The starting design was a 117-residue nanobody directed at a KaiB domain protein from Mesorhizobium.

Target sequence: MSVSDRSDPGANGLLRLYVAGDAPGARRALENRLRIMEELAGGIEIQIVDVLAHPEEAERAGILATPTLSDESTTPPRRLIGDISNIAQVLDYFGYRKKDSGYDHS

Starting nanobody sequence: EVQLVESGGGLVQPGRSLTLSCAASGSTFSGYLVGWYRQAPGKQRELVAAILSTVTIYADSVKGRFTISRDNAKNSIYLQMNSLRPEDTALYYCAREKIYPDEYDYWGQGTQVTVSS

This is the structural model for those sequences.
């Protein structure tokens, strides 16, 4: 039996990860997405945009390279292109700050 | 509309193997991030393994022991679990994660895996 999940009221932010689903960097990007989400214990959602399935979304967002991790809630968007393996640096870049009980998004 | 049905869970001894299966109806797995999550009592749900197109990813705790695969003709994914340990004991869920612009993840009801002497 399948169940749709509600929006998580504990989630503090939403990022988008643009990947080309069969390209050389996609595996590492997806692995690092997992590590980022684990580090924040579910306090962030990183939505995948597969640019092979949705080329119009990559064009609209002006994505010229994959992988790209993007916070599109700001103007201009904040983006990291390429390797996101330095998790602490990624979190700092997007404004996630350590608190006594975890991270918070400023 | 989309339904995910897991099977293959059970009670096994440490060091043994199990294969979990998840069949989808009402939609396809193709084009989506699909995978297996697990939740042990008192712990948060965690991703175990996932596949997008031809790319697979694994939680560090299961690398080298678990293998995810997909059979598009059967609209199914599988999790081969080898060298099972007591810490693998959990309720295992099949899930199809949303990919932009979809609004919903879809989850199966879960299948219990218990690894105990």
């Amino acid at each position: 039996m399948s169940v749709s999940d509600r929006s998580d009221p504990g989630a503090n932010g939403l990022l988008r990860l643009y990947v080309a689903g069969d390209a050389p960097g996609a595996r590492r990007a997806l692995e690092n997405r997992l590590r980022i989400m684990e580090e924040l214990a579910g306090g962030i959602e990183i939505q995948i945009v597969d640019v092979l399935a949705h080329p119009e979304e990559a064009e609209r967002a002006g994505i010229l390279a994959t992988p790209t991790l993007s916070d599109e809630s700001t103007t201009p968007p904040r983006r990291l292109i390429g390797d996101i393996s330095n998790i602490a640096q990624v979190l700092d870049y997007f404004g996630y700050r350590k608190k006594d009980s975890g991270y918070d998004h400023s | 509309e989309v339904q995910l049905v897991e099977s293959g869970g059970g009670l096994v001894q440490p060091g043994r193997s199990l294969t979990l299966s998840c069949a989808a109806s009402g939609s396809t797995f193709s084009g989506y991030l699909v995978g297996w999550y697990r939740q042990a009592p008192g712990k948060q749900r965690e991703l175990v393994a996932a596949i997008l197109s031809t790319v697979t990813i694994y939680a560090d705790s299961v690398k080298g022991r678990f293998t995810i695969s997909r059979d598009n003709a059967k609209n199914s994914i599988y999790l081969q679990m080898n060298s099972l340990r007591p810490e693998d004991t959990a309720l295992y869920y099949c899930a199809r994660e949303k990919i932009y612009p979809d609004e919903y993840d879809y989850w199966g009801q879960g299948t219990q895996v218990t690894v105990s002497s």

Residues are numbered sequentially along each chain, without an antibody scheme. All structures and binding effects described here were computational predictions, not measurements.

In CDR2, binder L52, V55 and I57 lay along a target helix bearing A26, R27, L30 and E31. In CDR3, binder E97 and K98 formed salt bridges with target R33 and E45, respectively, while binder Y100 rested beside a target strand. Each variant was built on the best design so far, called the baseline.

## Variant 1

T56G, E97A and Y100D were introduced together. Binder T56 had grazed target R27, E97 had paired with target R33, and Y100 had contacted target R16, Q47, V49 and E57, with a backbone hydrogen bond to I48. Evaluation predicted that the combination severely hurt binding. No reliable pose emerged, possibly because a salt bridge and a broad aromatic contact were removed at once.

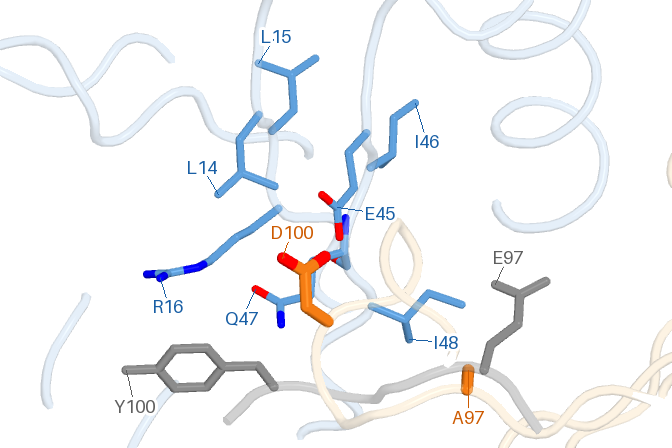
Y100D and E97A are overlaid on the earlier pose near target R16, Q47 and I48, with old side chains gray, new ones orange and target residues blue. Here and below, any dashes link polar atoms that lie close in one sampled model; the text goes by what most predictions agree on, which may be fewer bonds.

## Variant 2

V55S replaced a valine lying against target A26 and R27, and A59L altered a CDR2 position without stable target contact. The computed estimate was that binding stayed about the same, so neither was kept. Serine retained both contacts and hydrogen-bonded to the target G21 backbone, while binder D60 lost its salt bridge to target R35. These changes may have offset each other.

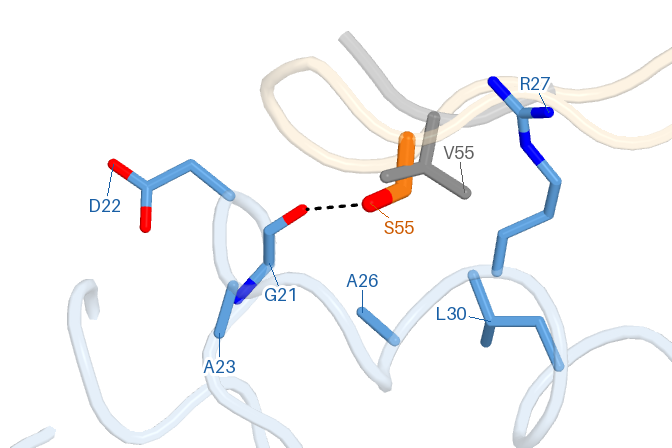
V55S is shown beside target G21, A26 and R27.

## Variant 3

This variant combined V34A, at a CDR1 position without steady contact, V55T, against target A26 and R27, and K98R, opposite target E45. Incorporating them was predicted to boost affinity, and they entered the baseline. Arginine preserved the salt bridge. Threonine kept the helix contacts and hydrogen-bonded to the target G21 backbone, plausibly uniting serine's hydroxyl with valine's branched shape, although its contribution was not isolated.

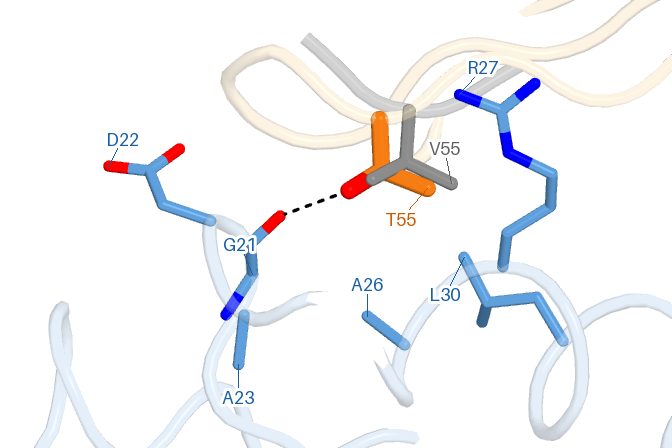
V55T is shown beside target G21, A26 and R27.

## Variant 4

T54E changed a CDR2 residue that skimmed target G21 and D22, and D105R changed a CDR3 residue then lacking a steady partner. The takeaway was that predicted binding improved, and both were carried forward. Binder R105 formed a backbone hydrogen bond with target D5, and binder G31, L33 and L52 gained contacts with target H54, L30 and I48, respectively. These may have outweighed the new glutamate's proximity to acidic target D22 and the loss of the salt bridge to target R33.

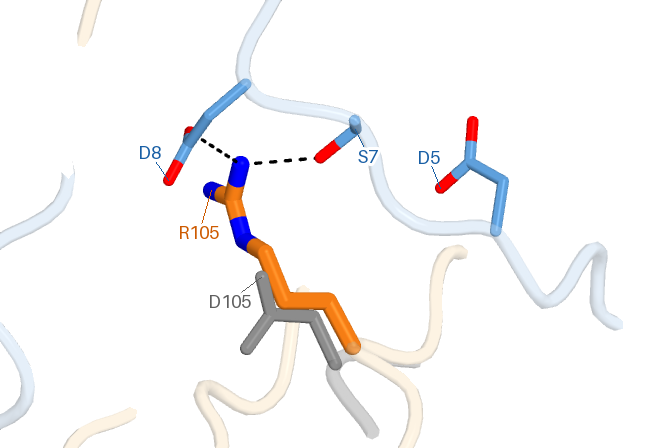
D105R is shown near target D5, S7 and D8, with the old binder overlaid on the new pose.

## Variant 5

The replacements were I57G, I99L and R105Y. Binder I57 had covered target L30 and E31, I99 had contacted target R16, V49 and H54, and R105 had bonded to the target D5 backbone. The variant was predicted to engage the target far less strongly than the baseline did. Its placement was uncertain, with the loss of isoleucine's hydrophobic contact on the helix one possible cause.

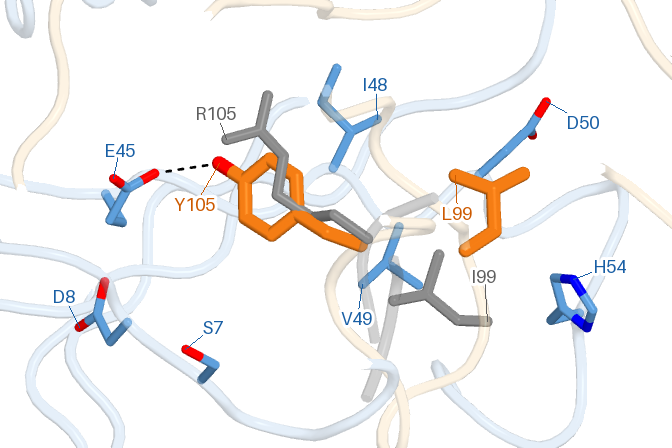
R105Y and I99L are shown with target D8, V49 and H54.

## Variant 6

L52V shortened a leucine nestled among target G21, L30, I48 and D50, while Y100L replaced a ring touching target E57. When evaluated, the pair greatly impaired predicted binding and gave no dependable pose. Valine may have been too short to span the leucine's site.

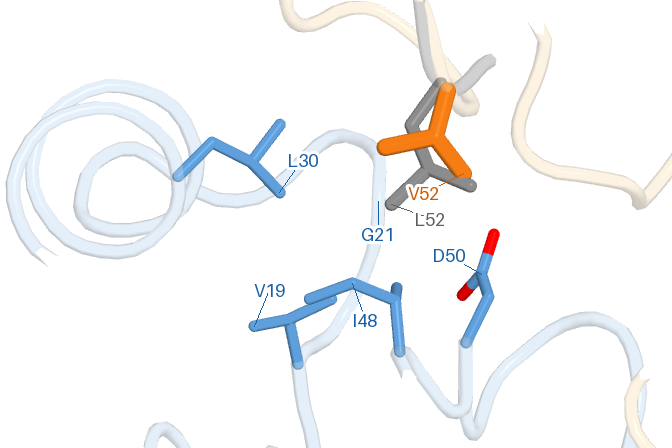
L52V is overlaid on the earlier pose among target G21, L30, I48 and D50.

## Variant 7

R98K altered an arginine paired with target E45 and close to target R6, and Y100S removed the ring beside target E57. The expected result was much weaker binding. No pose could be trusted, and the cause remained unclear, since lysine had formed the same salt bridge in the starting design.

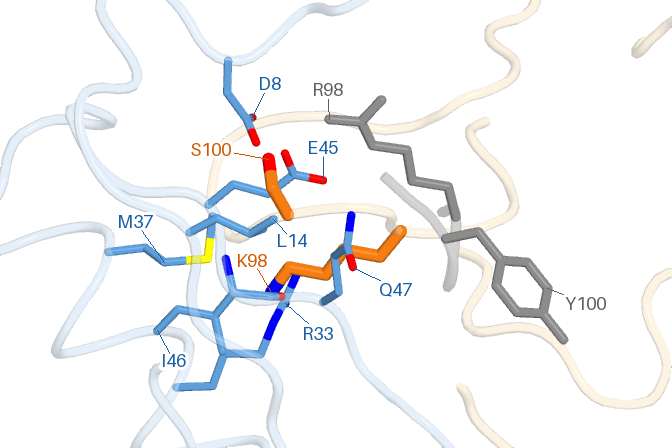
R98K and Y100S are overlaid on the earlier pose near target L14, E45 and Q47.

## Variant 8

L52R, E54Y and P101M changed the leucine between target L30 and I48, the glutamate near target D22, and a CDR3 proline against target L14. Incorporating them was predicted to reduce affinity sharply. The complex was poorly defined, perhaps because charged arginine suited the leucine's largely nonpolar site badly, or because proline had stiffened the loop.

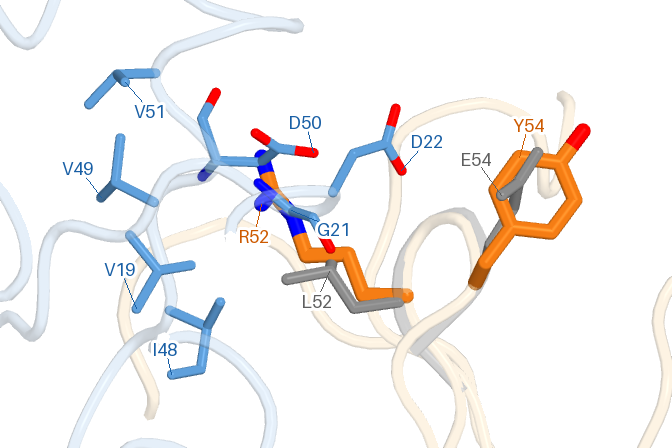
L52R and E54Y are overlaid on the earlier pose near target D22, I48 and D50.

## Variant 9

E54Y removed the negative charge near target D22, and Y104F removed the hydroxyl from a CDR3 ring lying on target S4 and D5. Overall, modelled binding deteriorated greatly. Binder Y54 only brushed target G21 and D22, F104 lay against target R6, and binder G31 and L33 lost contacts. Loosening of CDR1 may have outweighed both the relief of repulsion and the strand contacts regained by binder Y100.

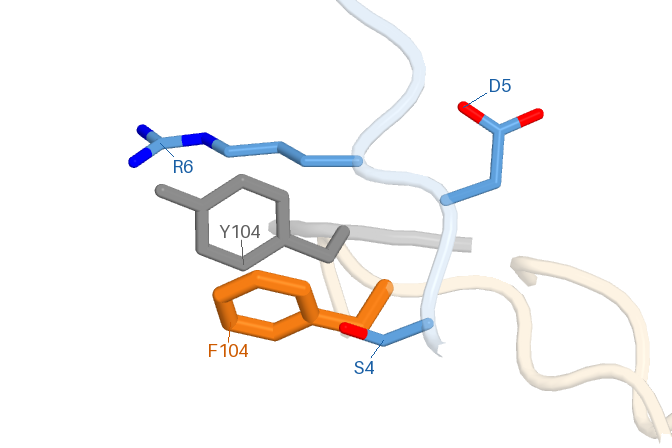
Y104F is shown with target S4, D5 and R6.

## Variant 10

I99D, R105Y and Y106H altered CDR3 residues that had contacted, in order, target R16, V49 and H54, the D5 backbone, and S4. In the model, this variant engaged the target far more weakly than the baseline. The pose shifted, leaving binder D99 on target I48, Y105 grazing target R33, M37 and E45, and H106 without a steady partner. Placing a charge at a hydrophobic contact may have driven the move.

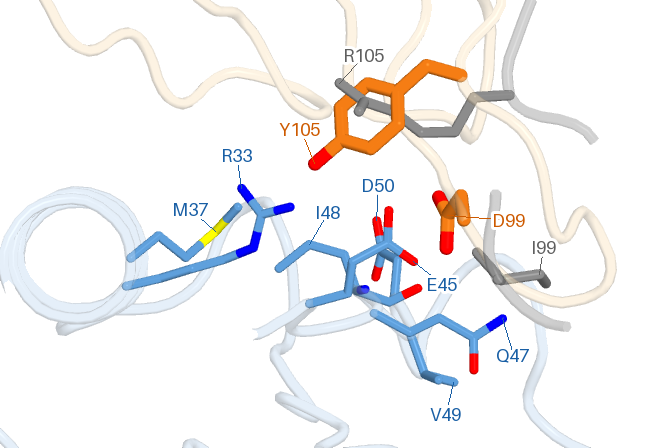
R105Y and I99D are shown with target R33, M37, E45 and I48.

## Variant 11

T56Y enlarged a CDR2 residue making a backbone hydrogen bond to target R27, and E97Q neutralized a glutamate then only lightly touching target R33. Evaluation predicted a large loss of binding, with no settled pose. Tyrosine's bulk or the missing charge could have been responsible, but the contacts did not distinguish them.

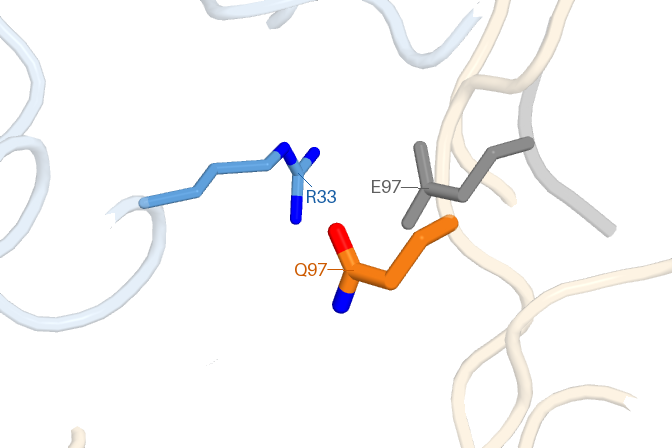
E97Q is shown beside target R33.

## Variant 12

L52Y, R98K and Y100H changed the leucine between target L30 and I48, the partner of target E45, and the ring on target E57. Binding was expected to weaken substantially. The binder could not be placed reliably, conceivably because tyrosine overfilled the leucine's site.

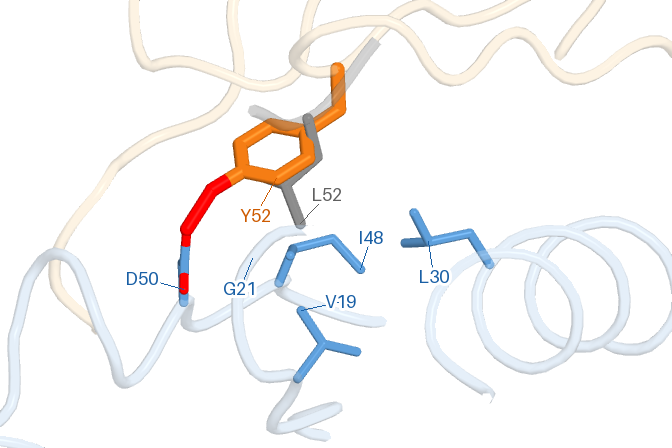
L52Y is shown among target G21, L30, I48 and D50.

## Variant 13

E97L replaced the glutamate near target R33, and Y104H replaced the tyrosine on target S4 and D5. Incorporating both was predicted to lower affinity steeply. No credible pose remained. As with alanine and glutamine at binder position 97, lost attraction to target R33 may have contributed.

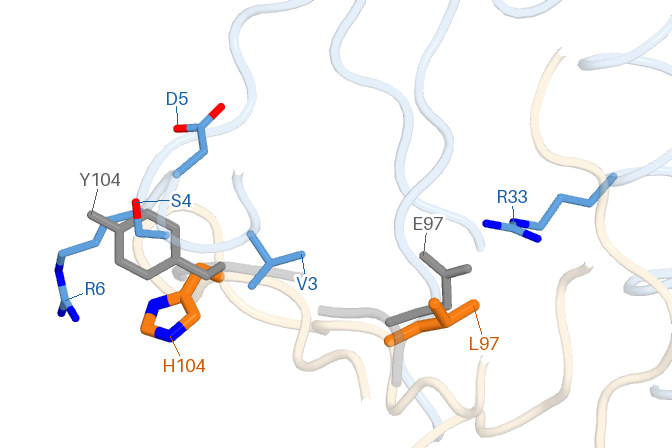
Y104H and E97L are shown with target S4, D5 and R33.

## Variant 14

Y100N removed the ring on target E57, and R105D restored aspartate where arginine had bonded to the target D5 backbone. On balance, predicted binding improved, and this became the baseline. Binder N100 only skimmed target R16, Q47 and E57, and D105 lay near like-charged target E45, so neither contact explained the gain. It may have been indirect, as binder Y32 settled against target H54 and E97 regained its salt bridge with target R33.

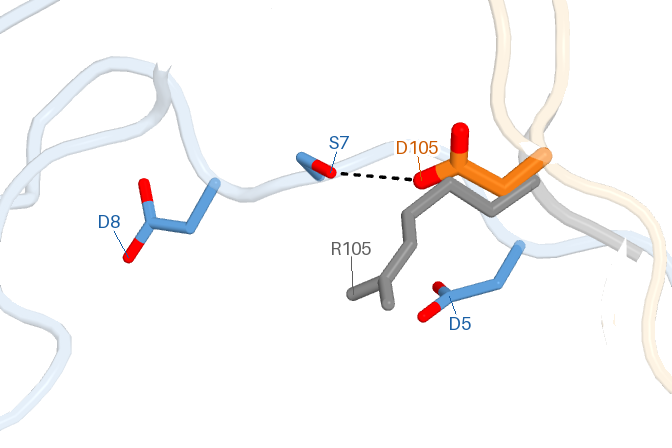
R105D is shown near target D5, S7 and D8.

## Variant 15

Y32W enlarged the CDR1 ring against target H54, and D105P replaced the aspartate near target E45. The variant was computed to engage the target much less strongly than the baseline did. Tryptophan still met target H54, but the pose shifted, and binder L52, T55 and P101 lost contact with target I48, A26 and L14, respectively. Either the added bulk or proline's backbone constraint could have displaced the loops.

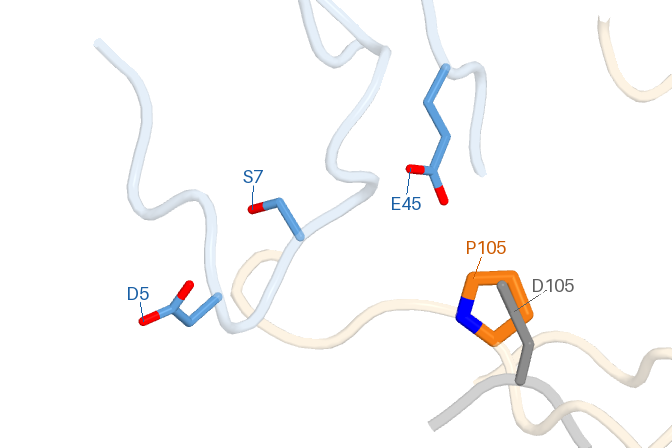
D105P is shown with target D5, S7 and E45.

## Variant 16

R98L replaced the arginine paired with target E45, and Y104A truncated a tyrosine that no longer had steady target contact. When evaluated, the pair badly hurt predicted binding. Leucine only grazed target Q47 and I48, and alanine found no stable partner. The lost salt bridge was the likeliest cause, although the tyrosine might also have supported the loop.

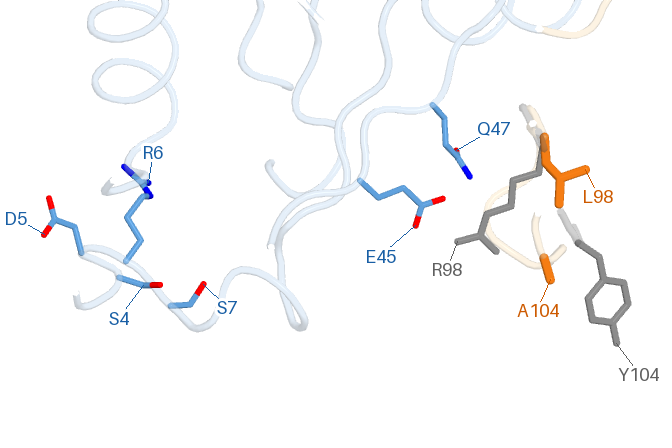
R98L and Y104A are shown with target S4, E45 and Q47.

## Final design and target preferences

Variant 14 was the best overall, with far stronger predicted binding than the starting design and a confidently modelled interface. It carried V34A, T54E, V55T, K98R and Y100N.

Final nanobody sequence: EVQLVESGGGLVQPGRSLTLSCAASGSTFSGYLAGWYRQAPGKQRELVAAILSETTIYADSVKGRFTISRDNAKNSIYLQMNSLRPEDTALYYCARERINPDEYDYWGQGTQVTVSS

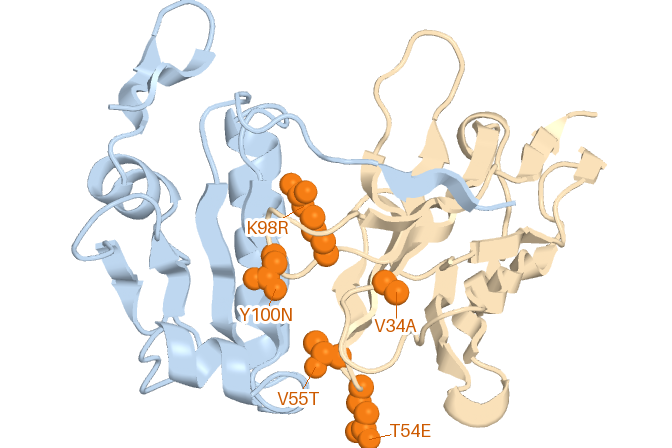
The final complex is shown with the target pale blue, the binder pale orange and side chains differing from the start as orange spheres.

Because replacements were always combined, preferences at single positions remained inferences. In CDR2, the predictions favored leucine at binder position 52 between target L30 and I48, threonine at 55 bonding to the target G21 backbone, and isoleucine at 57 on the helix. In CDR3, they favored an acid at 97 facing target R33 and arginine at 98 facing target E45. Binder Y32 and I99 against target H54, and P101 against target L14, supplied further packing.

The predictions disfavored variants that resized or charged binder L52, neutralized 97 or 98, or placed an acid at 99 or proline at 105. Position 105 accepted either charge. Position 100 did not require a ring, although asparagine was its only replacement to appear in a variant with improved predicted binding.